# Fitting a nanobody to a phage helix-turn-helix protein

The target is a helix-turn-helix DNA binding domain protein, or possibly one domain of it, from an unclassified member of the Caudoviricetes, the tailed phages. The binding site is mostly helical, with small hydrophobic side chains lying among charged ones.

Target sequence: MNPRSDEEIAIVVKREEPAPGLSQAERLAVFGALNDKGRSARQIARVLCVDPRTITRWRRAARLTEES

Starting nanobody (VHH): QLQLQESGPGLVKPSETLSLTCTVSGGSSLDRRYRYGWIRQPPGKGLEWIGHINYFGYIKYNPSLENRVTISVDTSKNQFSLKLSSVTAADTAVYYCARGNIAGDGGSVYGIDYRGQGTLVTVSS

Predicted structure:
């Protein structure tokens, strides 16, 4: 699958509609941006088409890395 | 090689606005994998996260400072900036600009992979 442009990712972040077919790298970029917008794990999971526990796991993993 | 360089006045009078600029060189300044922001270290104390801006223009500030802080970016100059209003002696610190991983929560000094050398800003009457 071809990588989405920065503009395409920005649209996903802005509209916050379910976006199936994102690659893992694209999901991580959208995840970080929606976090910075203050969205909940449930809200982010809906956009990324993943289980909310995936978002919780990413937040926890990032927090542990940040605290080291 | 990627470098972050702080610039701005080293002395600010109480009640005035502290203003710093970070210039990013050796790479693109806005990259969707990263956040760009500011941390500080008062003399003899630990690092304190001030805030950051992500590639898409969304900003997060330390709640203890959010009523006095503004971060902005100028993509044409590969620069981002800090303004901290109404400063007091408590705002005397070494200020660092920094880049961090977008995947993190971003509310802390954690996740930084590049940091400037720092610039001392003294608030003195």
């Amino acid at each position: 699958m071809n990588p989405r442009s920065d503009e395409e990712i920005a649209i996903v972040v802005k509209r916050e509609e379910p976006a199936p077919g994102l690659s893992q790298a694209e999901r991580l970029a959208v995840f970080g941006a929606l976090n910075d917008k203050g969205r909940s794990a449930r809200q982010i999971a809906r956009v990324l088409c993943v289980d909310p526990r995936t978002i919780t796991r990413w937040r926890r993993a990032a927090r542990l890395t940040e605290e080291s | 090689q990627l470098q972050l360089q702080e610039s701005g006045p080293g002395l600010v009078k109480p009640s005035e606005t502290l203003s710093l600029t970070c210039t990013v060189s050796g790479g693109s300044s806005l990259d969707r994998r990263y956040r760009y922001g500011w941390i500080r270290q008062p003399p003899g104390k630990g690092l304190e996260w001030i805030g950051h801006i992500n590639y898409f223009g969304y900003i997060k500030y330390n709640p203890s400072l959010e009523n006095r802080v503004t971060i902005s970016v100028d993509t044409s100059k590969n620069q981002f900036s800090l303004k901290l209003s109404s400063v007091t002696a408590a705002d005397t610190a070494v200020y660092y600009c920094a880049r961090g991983n977008i995947a993190g929560d971003g509310g802390s000094v954690y996740g930084i992979d590049y940091r400037g050398q720092g610039t001392l800003v003294t608030v003195s009457s």

All structures and binding effects here are computed predictions, and none is a laboratory measurement. Each step tests a variant of the best design so far. Residues are numbered sequentially along each chain, without an antibody numbering scheme.

## Aromatic side chains in CDR2 and CDR3

Step 1 is Y58R, in CDR2. Judged against the starting design, the variant's predicted hold on the target is looser. The binder's Tyr58 rests against the target's Val13, Asp36 and Lys37, whereas the arginine variant has no reliable placement. Losing the ring and bringing a positive charge near that lysine could both hurt. Tyr58 stays.

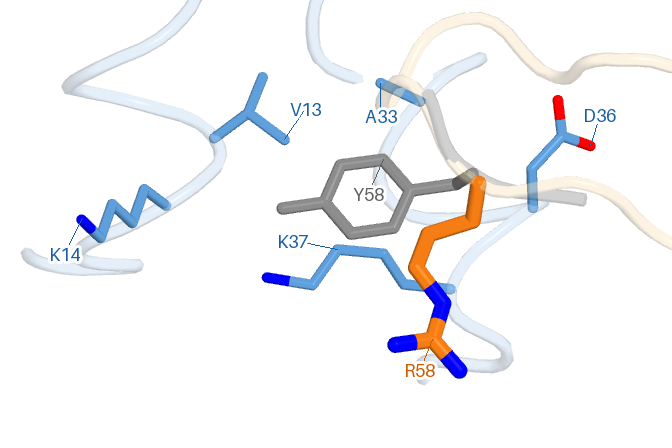
Y58R laid onto the earlier pose, with the old side chain gray, the new one orange, and target residues including Val13, Asp36 and Lys37 blue. Throughout, dashed lines are the polar contacts of just the one model drawn; some don't hold up in repeat predictions, and the text doesn't count them.

Step 2 tests Y110G, in CDR3, and the computed verdict is highly beneficial. The binder's Tyr110 lies against the target's Glu66 and Glu67, while glycine only grazes Glu66. Elsewhere, binder Ile102 gains target Ala33 and binder Ala103 gains target Leu28 and Phe31, though binder Arg32 leaves target Ala29. Removing the bulky ring may let CDR3 settle against the hydrophobic helix face. Y110G is carried forward.

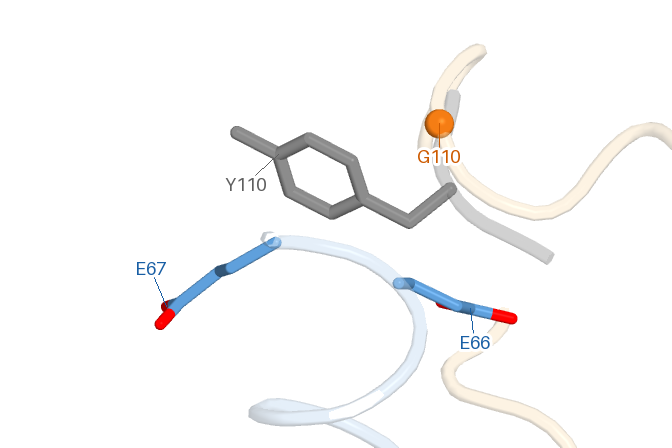
Y110G beside the target's Glu66 and Glu67.

Step 3 swaps F56W/K60Y into the best design so far, which greatly impairs predicted binding. In CDR2, Phe56 sits among the target's Ile9, Ala10, Val13 and Ala33, and the binder's Lys60 meets target Asp36. The variant cannot be positioned with confidence. Tryptophan may be too large for that patch, but either change could be responsible, and neither is kept.

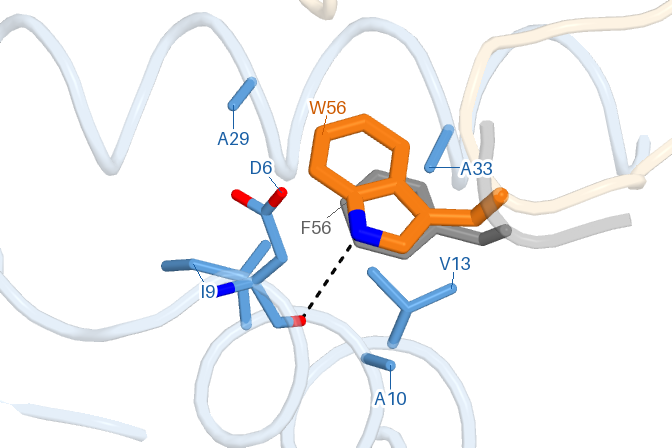
F56W among the target's Ile9, Ala10, Val13 and Ala33.

## CDR1 and the target's N-terminus

Step 4 makes R32M, and the modelled interaction is severely undermined. The binder's Arg32 hydrogen-bonds to the backbone of target Arg4 and Ser5 and forms a salt bridge with target Asp6. Methionine only leans on target Ile9, and binder Lys60 also loses target Asp36. A nonpolar chain apparently cannot replace those polar links, so arginine stays.

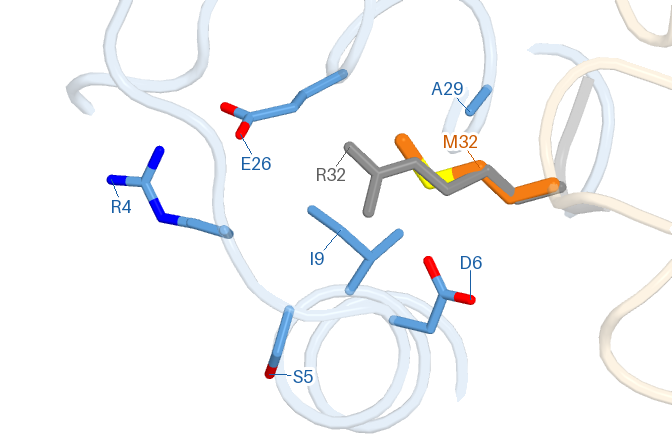
R32M near the target's Arg4, Ser5, Asp6 and Ile9.

## CDR3 and CDR2 along the central helix

Step 5 is I102V/G104S, both in CDR3. Against the best design so far, its predicted hold is looser. Ile102 covers the target's Gly32 and Ala33, but the shorter valine reaches only the glycine. Binder position 104 makes only glancing contacts either way. The pose shifts: despite new contacts for binder Arg32 and Phe56, the latter loses target Val13 and Ala33, and binder Ala103 loses target Leu28. Poorer hydrophobic packing is a plausible cause, and the pair is dropped.

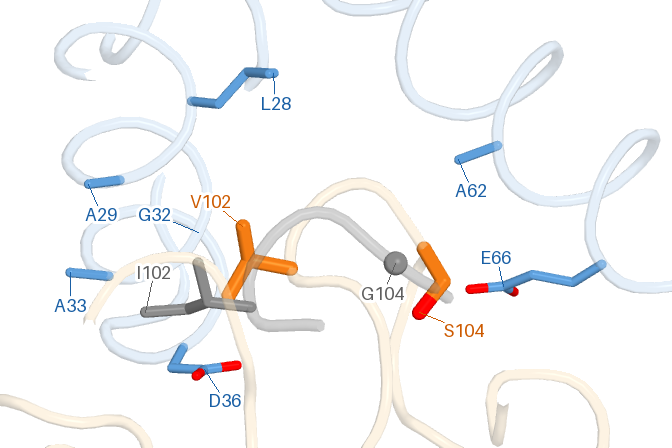
I102V/G104S with the target's Gly32, Ala33, Ala62 and Glu66.

Step 6 tests I59T, in CDR2, and the predicted effect is beneficial. Both side chains merely brush the target's Asp36, so local contacts do not explain the gain. Farther away, binder Arg32 regains target Ala29, and the backbone of binder Gly106 hydrogen-bonds to target Glu66, suggesting an indirect effect on how the loops sit. I59T is kept.

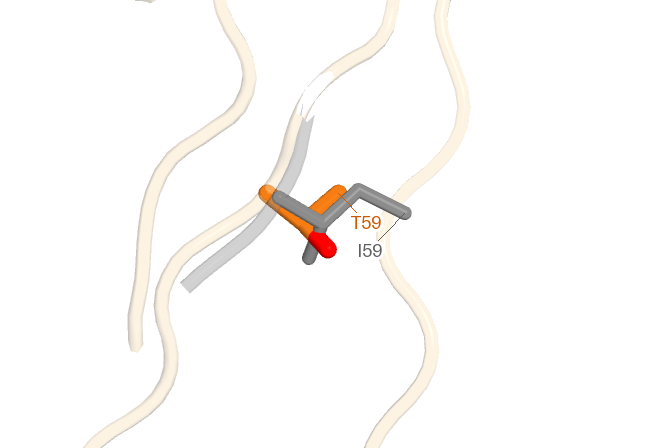
I59T, with no target residue near enough to be drawn.

## CDR1 and Tyr55 around the target's Asp6

Step 7 introduces R32W, which sharply impairs predicted binding. Here the binder's Arg32 makes its polar links and also lies against target Ile9 and Ala29. With tryptophan, no dependable complex emerges. The large, rigid ring may fit poorly, and it cannot form a salt bridge. The change is dropped.

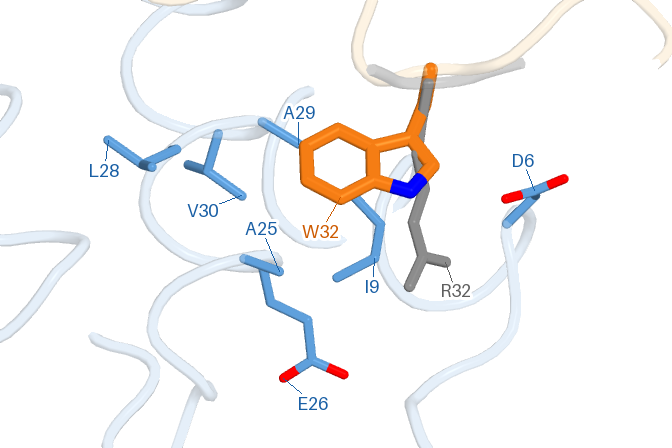
R32W laid onto the earlier pose, near the target's Asp6, Ile9 and Ala29.

Step 8 makes R32Y/Y55S, and the computed interaction is badly undermined. The binder's Tyr32 retains packing with target Asp6, Ile9 and Ala29, but lacks arginine's hydrogen bonds and salt bridge. In CDR2, Tyr55 touches and hydrogen-bonds to that same aspartate, while serine makes no lasting contact. Binder Ile102 picks up target Ala29, which seems small compensation for two lost polar partners at target Asp6. Neither change is kept.

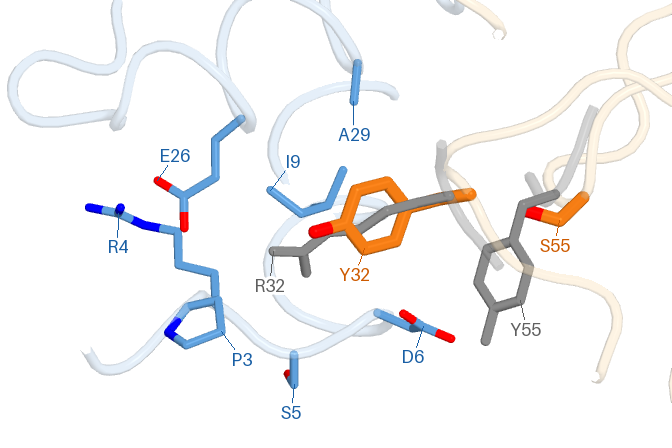
R32Y/Y55S around the target's Arg4, Ser5, Asp6 and Ile9.

Step 9 is D31N/R33F, in CDR1. Judged against the best design so far, its predicted hold is firmer. Neither original residue engages the target consistently. Now Phe33 lies on the target's Ala25 and Ala29, and binder Asn31 skims target Asp6. The binder's Arg32 rearranges its bonds and gives up target Ala29, which binder Ile102 now reaches.

Alanines leave a low, nonpolar surface that suits a phenyl ring, and asparagine removes a negative charge near the target's aspartate. Either could help, and both changes are carried forward.

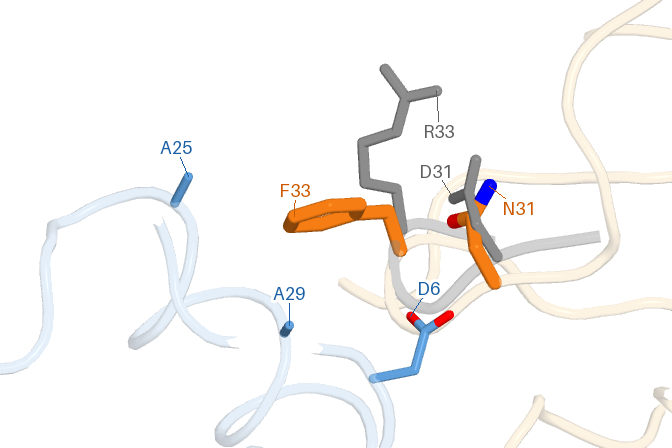
D31N/R33F with the target's Asp6, Ala25 and Ala29.

## Contacts at the two ends of the target chain

Step 10 tests D105G, in CDR3, and the computed verdict is essentially inconsequential. Asp105 lies against the target's Ala62, Arg63 and Glu66, close to the glutamate's like charge. Glycine keeps only the backbone hydrogen bond to that glutamate. Lost packing and relieved repulsion may cancel out. The binder keeps Asp105.

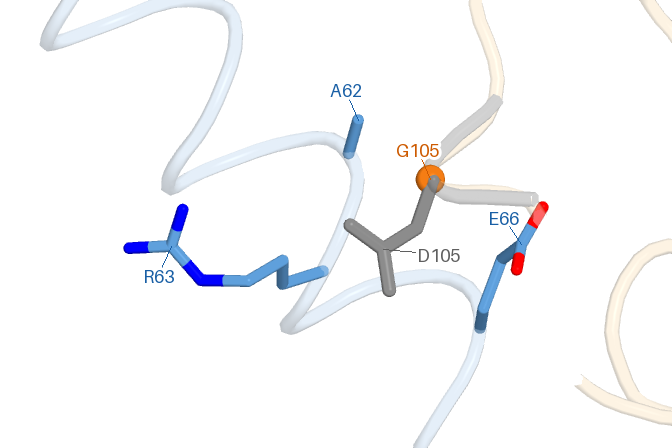
D105G beside the target's Ala62, Arg63 and Glu66.

Step 11 swaps in R32Y alone, and it impairs predicted binding. Tyrosine keeps a hydrogen bond to the backbone of target Arg4 and packs broadly, but the salt bridge to target Asp6 disappears. Other contacts shift both ways: binder Tyr55 gains a hydrogen bond to that aspartate, for example, while binder Tyr58 loses target Val13. Packing again seems a poor substitute for a polar bond from this side chain to the aspartate. Arg32 remains.

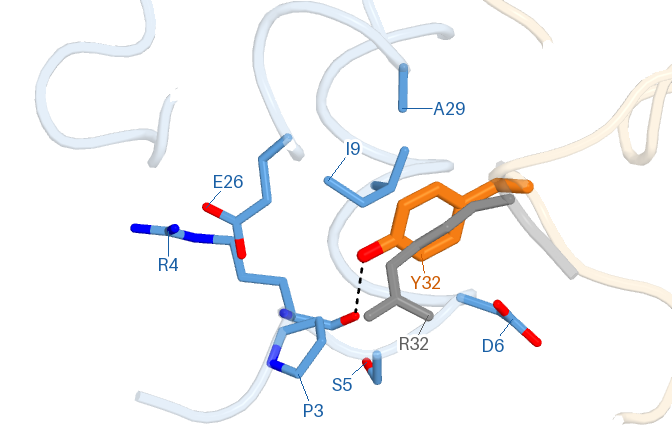
R32Y near the target's Arg4, Asp6, Ile9 and Ala29.

Step 12 makes G111R, in CDR3, and the modelled interaction is undermined. Glycine hardly meets the target's Glu66. Arginine reaches target Thr65 and hydrogen-bonds to its backbone, but the bond from binder Gly106 to target Glu66 is lost. The new side chain may gain its contact by disturbing the loop, and it is not kept.

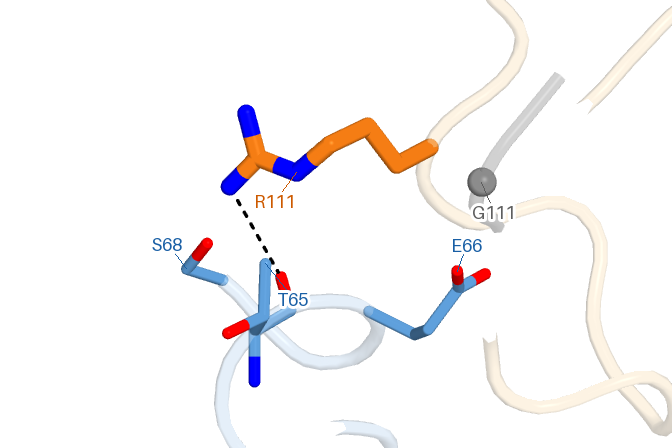
G111R with the target's Thr65, Glu66 and Ser68.

## Partners for the target's Asp36 and Asp6

Step 13 is N54Y, in CDR2. Compared with the best design so far, its predicted hold is much looser. Asn54 hydrogen-bonds to the target's Asp36, which also engages binder Arg35 and His52. The variant yields no trustworthy arrangement, perhaps because a tyrosine ring crowds this polar cluster. Asparagine stays.

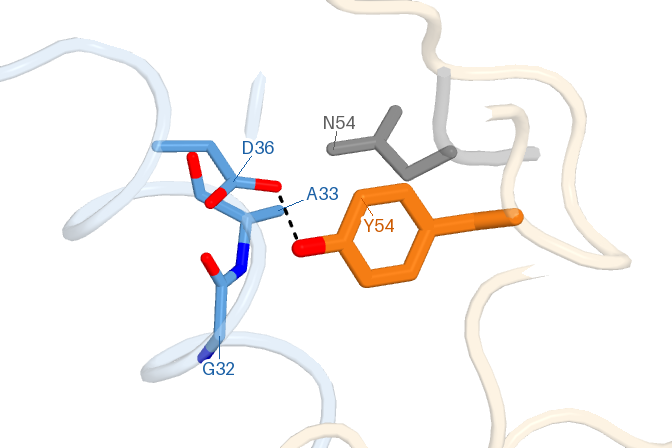
N54Y beside the target's Gly32, Ala33 and Asp36.

Step 14 tests R32H, and the predicted effect is negligible. Histidine gives up the salt bridge and the bond to target Arg4, yet hydrogen-bonds to target Asp6 through both side chain and backbone and still touches target Ile9. Binder His52 loses its bond to target Asp36, and binder Tyr58 leaves target Val13. Alongside methionine, tryptophan and tyrosine, this suggests that a side-chain bond to target Asp6 matters more than arginine itself. With no gain, Arg32 stays.

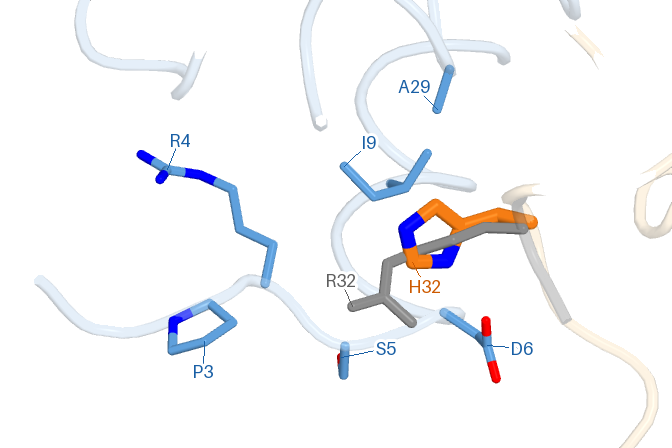
R32H near the target's Arg4, Ser5, Asp6 and Ile9.

## The rim and the hydrophobic patch

Step 15 swaps in N31H/G111Y, which strongly impairs predicted binding. The binder's Asn31 and Gly111 only skirt the target's Asp6 and Glu66, respectively, and the variant's placement is too uncertain to explain the loss. Together with G111R, it hints that position 111 has little room, although histidine may contribute. Both changes are dropped.

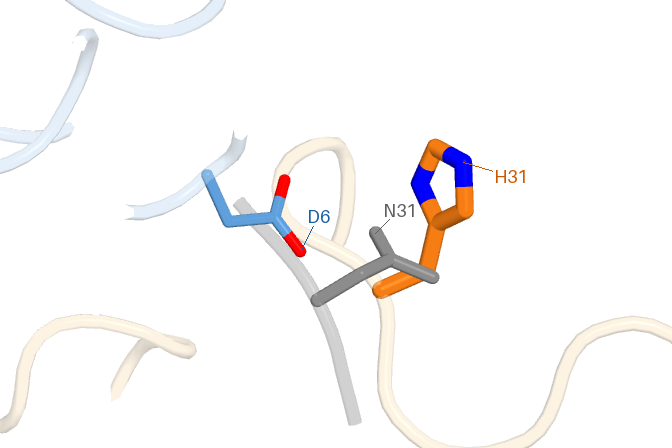
N31H beside the target's Asp6.

Step 16 makes R32Y/Y55L, and the computed interaction is heavily undermined. Both original binder residues contact the target's Asp6, and the variant finds no convincing pose. R32Y alone costs less on this same design, so losing Tyr55 probably adds to the damage. The pair is not kept.

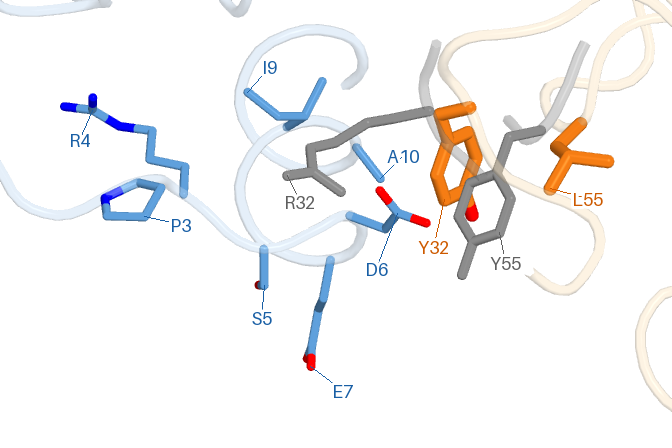
R32Y/Y55L around the target's Arg4, Asp6, Ile9 and Ala10.

Step 17 is F56R/G104A. Judged against the best design so far, its predicted hold is far looser. The binder's Phe56 covers target Ile9, Ala10, Val13 and Ala33, while binder Gly104 scarcely reaches target Ala62 and Glu66. The variant has no reliable placement. A charge on the hydrophobic patch is the likelier cause, but the two effects cannot be separated, and both changes are dropped.

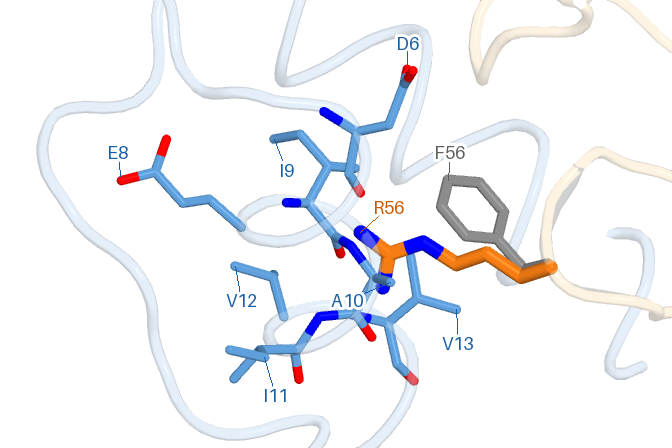
F56R laid onto the earlier pose, near the target's Ile9, Ala10 and Val13.

## The whole interface

The best design overall carries Y110G, I59T and D31N/R33F. Its predicted binding is far better than the starting design's, and its interface is modelled with confidence.

Final nanobody: QLQLQESGPGLVKPSETLSLTCTVSGGSSLNRFYRYGWIRQPPGKGLEWIGHINYFGYTKYNPSLENRVTISVDTSKNQFSLKLSSVTAADTAVYYCARGNIAGDGGSVGGIDYRGQGTLVTVSS

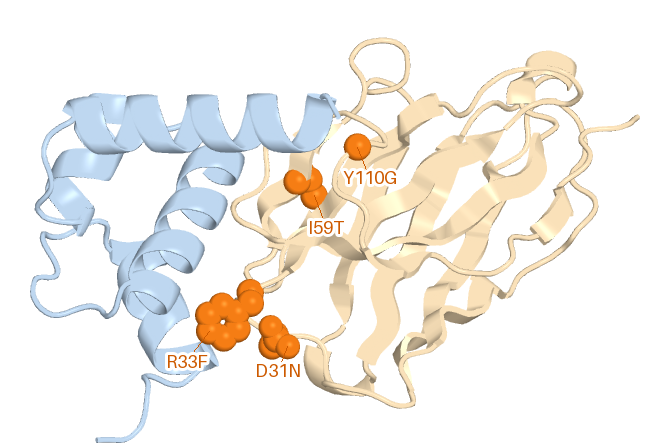
The final complex, with the target pale blue, the binder pale orange, and side chains that differ from the start as orange spheres.

The predictions favor polar partners for two target aspartates. Target Asp6 wants a side chain at binder position 32 that bonds to it, arginine or histidine, with Tyr55 alongside. Target Asp36 is served by the binder's Arg35, His52 and compact Asn54.

Around these, the predictions favor hydrophobic cover from the binder: Phe56 and Tyr58 near target Val13, Phe33 over the alanines, and Ile102 and Ala103 along the central helix. The binder also fares better with threonine at 59 and glycine at 110 and 111, with the CDR3 backbone bonding to target Glu66.

In the binder, the predictions argue against bulk at 54, 110 or 111, against replacing the CDR2 aromatics with arginine, and against trading position 32's bond to the aspartate for packing.